Interviewer: The target is bacterial phosphoribosylformylglycinamidine synthase, possibly just one domain of it, and the binder is a nanobody.

Target sequence: MSATEIEGMIRAGIPDATVEMTDLAGDNDHWQARVTSPAFAGKSRVQQHKMVYDALGGKMGGTLHALQLTTALPS

Starting nanobody: QVQLVESGGGLVQVGGSLRLSCVVSGSIFSIYILGWYRQAPGKRREMVADILGSSLVDYAGSVKGRFTISRDNAKKTSYLQMNNVKPEDTGVYYCRLHNIRSYWGQGTQVTVSS

In silico complex, binder last:
Amino acid sequence: MSATEIEGMIRAGIPDATVEMTDLAGDNDHWQARVTSPAFAGKSRVQQHKMVYDALGGKMGGTLHALQLTTALPS
Amino acid sequence: QVQLVESGGGLVQVGGSLRLSCVVSGSIFSIYILGWYRQAPGKRREMVADILGSSLVDYAGSVKGRFTISRDNAKKTSYLQMNNVKPEDTGVYYCRLHNIRSYWGQGTQVTVSS
């Protein structure tokens, strides 16, 4: 699954998000994502992670299995 | 493959305490949320507690102040300490591992008796 596809899904669910993708192994399979959004304001870190996971939901066809996620507010 | 095995369920008296454990086995690359959910007969499965990392927690309002979730990342184990249990806490308790997928245990029965 490509970085562009993952970013597209996240931004579809969190329209104001900025997504920074890193291919951890160079294999287009093990990703790190840093997702920044003002929509995270007032939400716990657990809730922020759930928002991203929901945006990626089971609608991906099961090809994304390895994601290291960080969430942040805009600075 | 990821497997979750719950233990510690059983009979507990109203006002008593019980500790549930969930051991995670298999390879997990991602950061993940460990959680406890419960289902009473005829009701939907509901969130009880979630923990992200070592200390970032969320609780359902009905258990806040009575239940405590924790985890031991070295043992890949989640714990649910249930204190001051009430009859409405009766149900099957499921461990959940949540990242981009959800993995569930088979559940452990907790029955609160008077």

Where is the site?

Designer: It spans a helical stretch around target R45 to Y53, a strand from A66 to L69, and nearby residues including L64 and H65. Numbering runs sequentially along each chain, without an antibody scheme. Every structure and outcome here is computed, not measured.

Interviewer: The starting nanobody is our baseline, and it has no reliable pose, so no known contacts. Does I100E, in CDR3, raise, lower or preserve binding?

Designer: It lowers predicted binding. The model still can't place the nanobody, so contacts offer no explanation. The baseline stays.

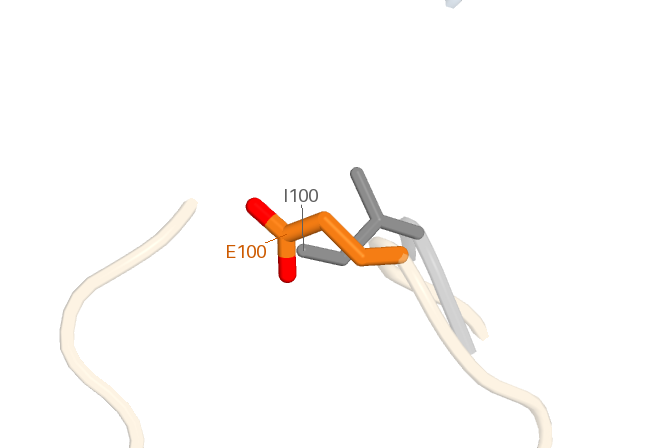
I100E with the old binder laid onto the new pose, old side chain gray and new orange; target residues would be blue, but none is close enough to draw. Only one of the repeated predictions is pictured each time, with dashes for its possible hydrogen bonds; the text follows the consensus of the predictions, so the two can differ.

Interviewer: S55G+L56G changes two CDR2 residues, again with no known contacts. Does binding get better or worse?

Designer: Better, the model suggests, and this becomes the baseline. A pose emerges in which binder G56 grazes target V46 and G55 makes no lasting contact. Glycines may free the loop to fit beside the helix, though neither can be credited alone.

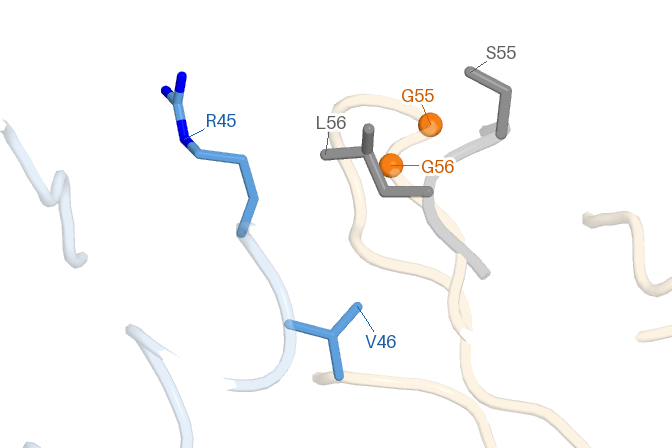
S55G+L56G, with target R45 and V46.

Interviewer: In CDR3, N99 lies against target Y53 and A66, hydrogen-bonding to Y53 and the L67 backbone. Is N99S neutral?

Designer: No, it's predicted to be detrimental. Serine only brushes Y53, although binder I31 gains a backbone hydrogen bond to that tyrosine. The shorter side chain probably can't bridge helix and strand as asparagine does in this pose. We keep N99.

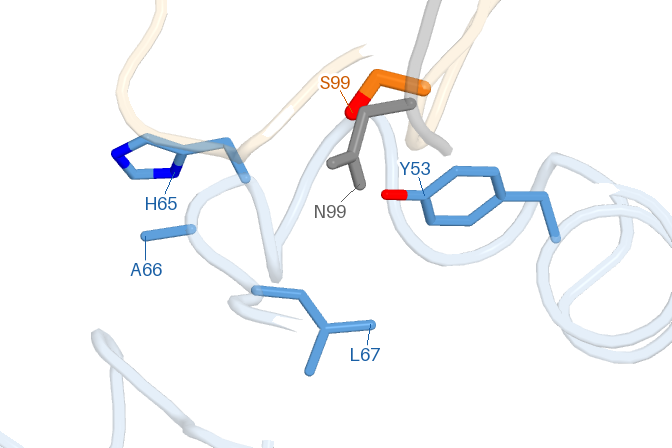
N99S, with target Y53, H65, A66 and L67.

Interviewer: Y32R+N99K replaces that same asparagine and a CDR1 tyrosine that just reaches target A66. Is it a weaker or stronger partner?

Designer: Much weaker in the prediction, with no dependable pose, so it's dropped. Losing the asparagine's bonds could matter, as could bringing two long positive side chains to a largely uncharged patch.

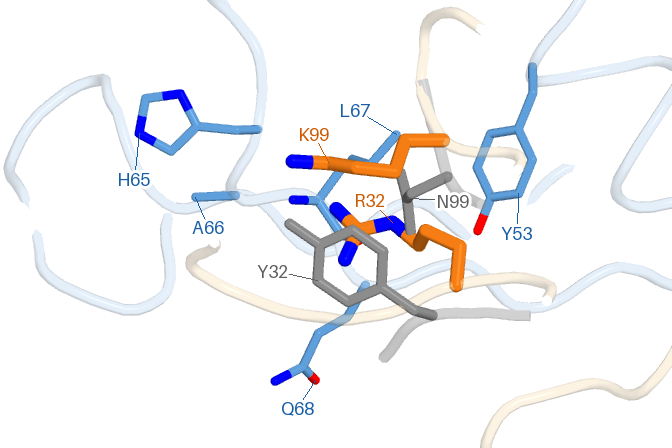
Y32R+N99K, with target Y53, H65, A66, L67 and Q68.

Interviewer: R101, in CDR3, skims target G61, G62 and H65. What's the verdict on R101Y?

Designer: Unfavourable, with weaker predicted binding. The tyrosine rests on target G62 and hydrogen-bonds to its backbone, while binder F29 gains packing on target L24, H30 and A66. But binder N99 loses both hydrogen bonds, which may outweigh those gains. The baseline holds.

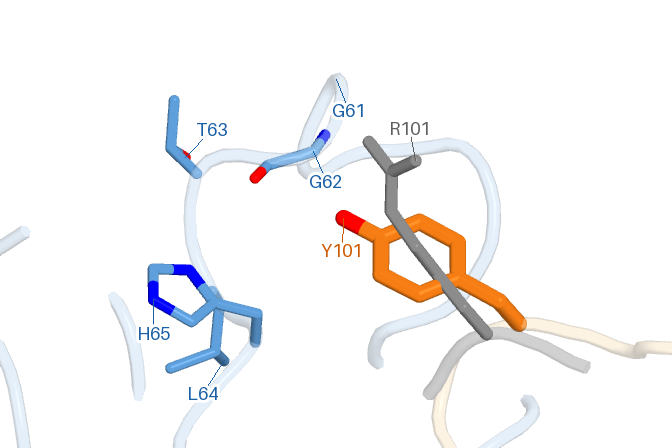
R101Y, with target G61, G62, T63, L64 and H65.

Interviewer: H98I+R101T swaps that arginine along with a CDR3 histidine that packs against target K50. Does binding rise, fall or hold?

Designer: It rises in the model, and both mutations are kept. Binder I98 lightly touches target K50 and Y53, T101 forms a backbone-to-backbone hydrogen bond with target H65, and framework Y37 gains a hydrogen bond to K50. Smaller side chains may let these polar groups meet, but the two effects can't be separated.

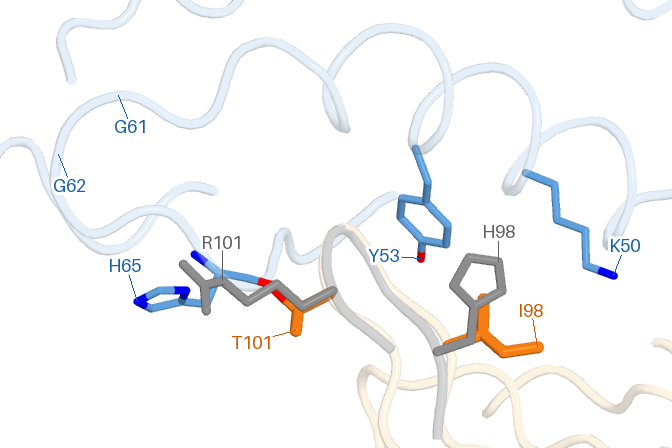
H98I+R101T, with target K50, Y53, G61, G62 and H65.

Interviewer: I31, in CDR1, sits against target A66 and Q68. Is binding worse or better with I31S?

Designer: Better, by prediction, so it joins the baseline. The backbone of S31 hydrogen-bonds to target Y53 and the L67 backbone, and the serine also bonds to Q68 and the L69 backbone. Binder F29 and S30 gain hydrogen bonds to target Q68 and the H65 backbone, while binder N99 loses its two. A strand edge offers exposed backbone groups, and a small polar residue probably lets CDR1 get close enough to pair with them.

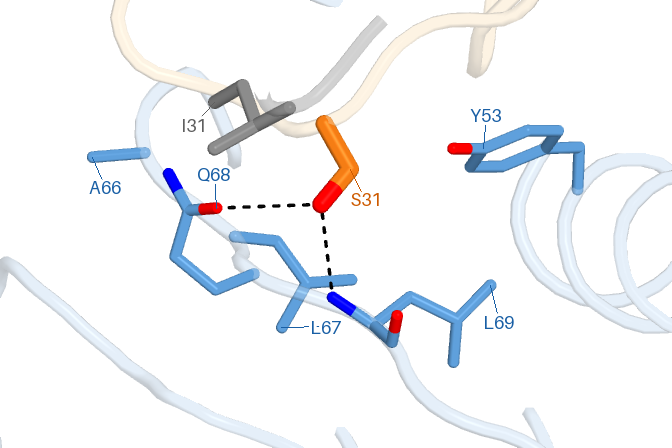
I31S, with target Y53, A66, L67, Q68 and L69.

Interviewer: L52, in CDR2, nestles against target R45, V46 and H49, and binder I98 grazes K50 and Y53. Is L52Y+I98R a neutral change?

Designer: No, the model finds it highly detrimental and can't settle on a pose. Tyrosine may fit the helix poorly, and arginine would put a positive charge near target K50. Neither is kept.

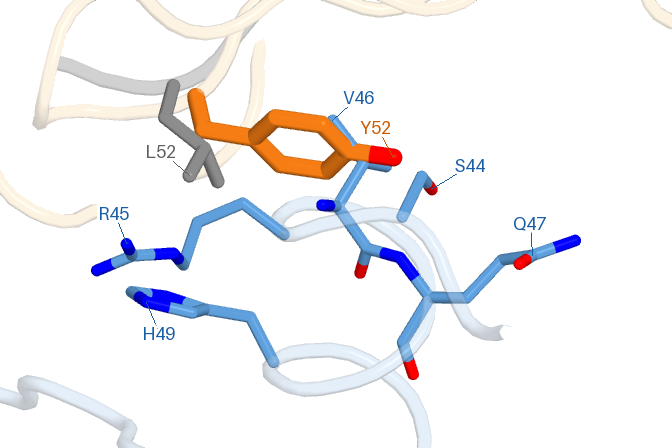
L52Y, with the variant laid onto the earlier design's pose, beside target S44, R45, V46, Q47 and H49.

Interviewer: S31I+I100Y replaces the serine bonded to the strand and an isoleucine lying on target L56 and L64. Stronger or weaker?

Designer: Far weaker, as modelled, so we keep the baseline. Binder Y100 packs on target M60 and G61 and makes a backbone bond with G58. I31 touches target A66, L67 and Q68 but makes none of serine's hydrogen bonds. Binder F29 and S30 lose bonds too, and I33 comes off target K50. That fits the case for serine, though the tyrosine may share the blame.

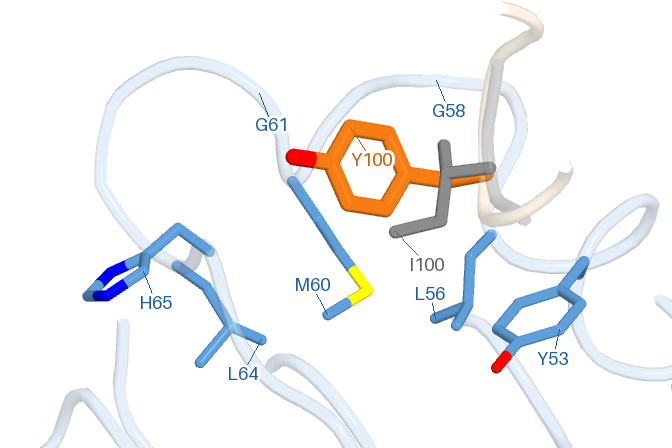
I100Y, with target Y53, L56, G58, M60, G61, L64 and H65.

Interviewer: F29, in CDR1, packs on target A66 and bonds to Q68 through its backbone. Binder N99 now just rests on target Y53. What's the verdict on F29S+N99S?

Designer: Favourable: predicted binding improves, giving a new baseline. S29 keeps both contacts, so the ring seems dispensable. S99 only brushes Y53, and binder I100 comes off target L56. These contacts don't explain the gain. N99S may be tolerable now because the asparagine's hydrogen bonds are already gone.

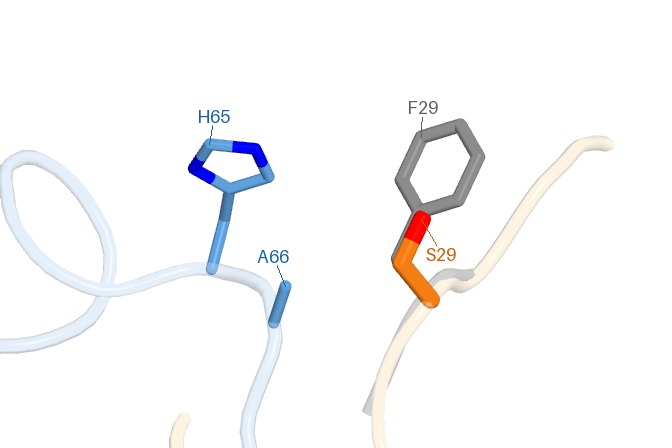
F29S, with target H65 and A66.

Interviewer: I33, in CDR1, leans on target Y53, and binder L52 on R45, V46 and H49. Does I33E+L52V raise, lower or preserve binding?

Designer: It sharply lowers predicted binding and leaves no trustworthy pose, so it's set aside. Glutamate puts a charge into a hydrophobic contact, and valine has less reach than leucine. Either could be responsible.

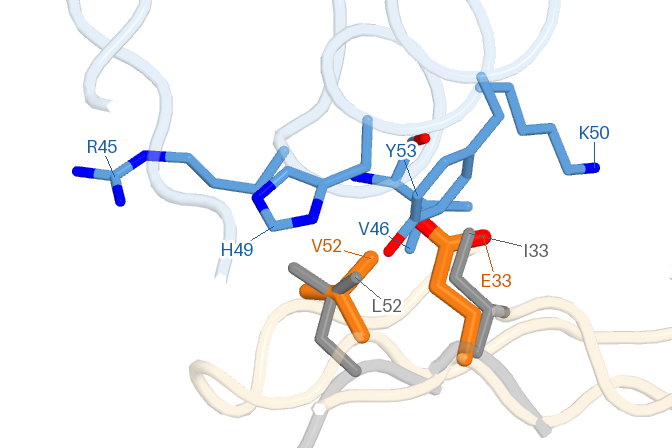
I33E+L52V, with the variant laid onto the earlier design's pose, beside target R45, V46, H49, K50 and Y53.

Interviewer: Binder Y32 now grazes target Y53. D50, in CDR2, touches target V46 and forms a salt bridge with K50. Better or worse with Y32Q+D50E?

Designer: Much worse, the model says, and the baseline stands. Q32 still grazes Y53, E50 keeps the salt bridge, and there is some extra packing. However, binder S29 loses target A66 and Q68, and S30 loses its bond to the H65 backbone. The longer acid or the missing ring may shift CDR1 along the strand.

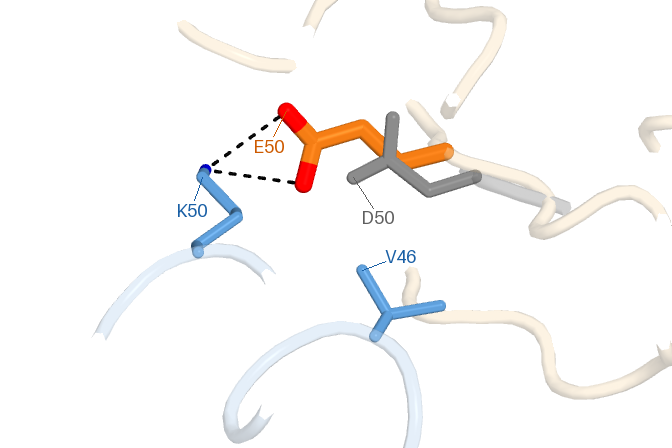
D50E, with target V46 and K50.

Interviewer: Binder I33 packs against target Y53, and I100 against L64. Is I33Y+I100D neutral?

Designer: No, it's predicted to be very damaging, with no clear pose, and isn't kept. Tyrosine may crowd the helix, while aspartate is a poor partner for a leucine.

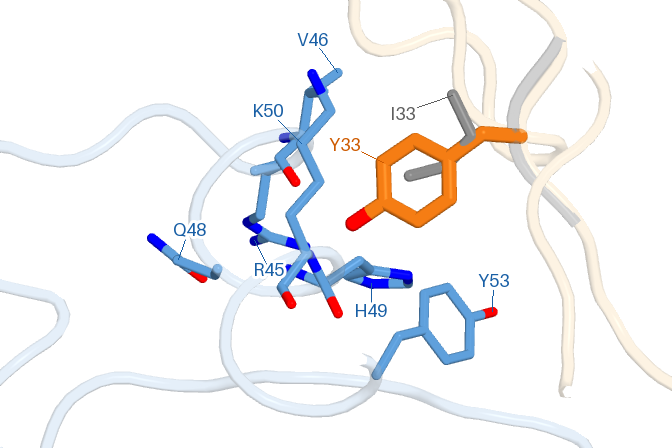
I33Y, with the variant laid onto the earlier design's pose, beside target R45, V46, Q48, H49, K50 and Y53.

Interviewer: V57, in CDR2, has slight contact with target V46, as binder S99 does with Y53. Is V57I+S99E a weaker or stronger partner?

Designer: A far weaker one in the model, so nothing changes. I57 still skims V46, E99 skims Y53 and M60, and binder I100 regains target L56. The contacts don't account for the drop, though an unpaired charge at the interface could be costly.

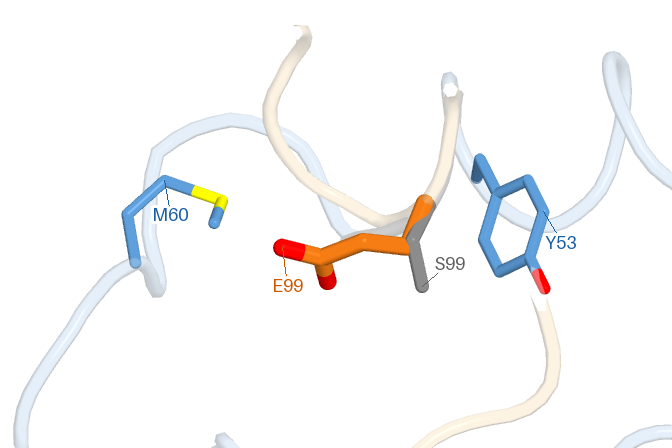
S99E, with target Y53 and M60.

Interviewer: What's the verdict on L52F+S99T, replacing the leucine on target R45, V46 and H49 and the serine grazing Y53?

Designer: Strongly unfavourable by prediction, with no reliable pose, so it's discarded. Tyrosine, valine and phenylalanine at binder position 52 all coincide with losing the pose. That suggests leucine's shape matters, but each comes with a second mutation.

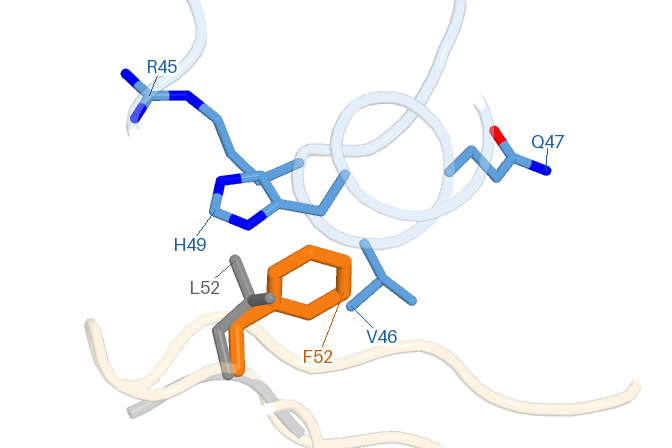
L52F, with the variant laid onto the earlier design's pose, beside target R45, V46, Q47 and H49.

Interviewer: Binder S29 contacts target A66 and Q68, and I33 rests on Y53. Does S29R+I33A raise, lower or preserve binding?

Designer: It lowers predicted binding greatly, and the pose becomes uncertain. Alanine probably can't cover Y53, and arginine may disturb CDR1 beside the strand. The baseline remains.

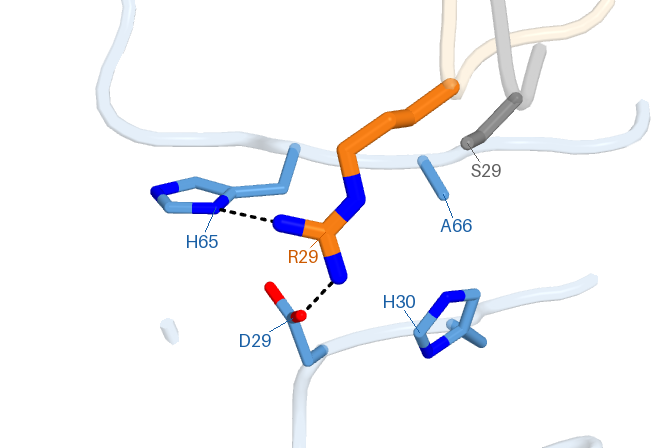
S29R, with target D29, H30, H65 and A66.

Interviewer: Which design comes out best overall?

Designer: The one carrying F29S+I31S+S55G+L56G+H98I+N99S+R101T. Its predicted binding is far better than the starting nanobody's, with moderate confidence in the interface.

Final nanobody: QVQLVESGGGLVQVGGSLRLSCVVSGSISSSYILGWYRQAPGKRREMVADILGSGGVDYAGSVKGRFTISRDNAKKTSYLQMNNVKPEDTGVYYCRLISITSYWGQGTQVTVSS

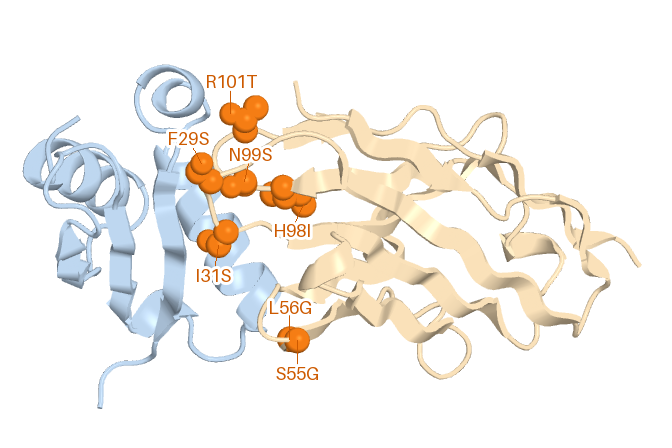
The whole final complex, target pale blue and binder pale orange, with side chains that differ from the start as orange spheres.

Interviewer: So what does this target want from a binder?

Designer: At the strand, the predictions favour small polar residues at binder positions 29 to 31, hydrogen-bonding to target Y53, Q68 and the backbone of H65, L67 and L69. S31 has the clearest support, since its gain comes from a single mutation.

Elsewhere they favour medium-sized hydrophobic side chains: binder I33 on target Y53, L52 on R45, V46 and H49, and I100 on L64. Target K50 is met by a salt bridge from binder D50 and a hydrogen bond from Y37, while binder D58 rests on target V46. The glycines at binder 55 and 56 and the I98 and T101 pair seem to help the fit.

The predictions argue against resizing binder 33 or 52, acids at 33 or 100, charges at 99, and anything that pulls CDR1 from the strand. Most of those warnings rest on paired mutations, so the blame on any one position is tentative.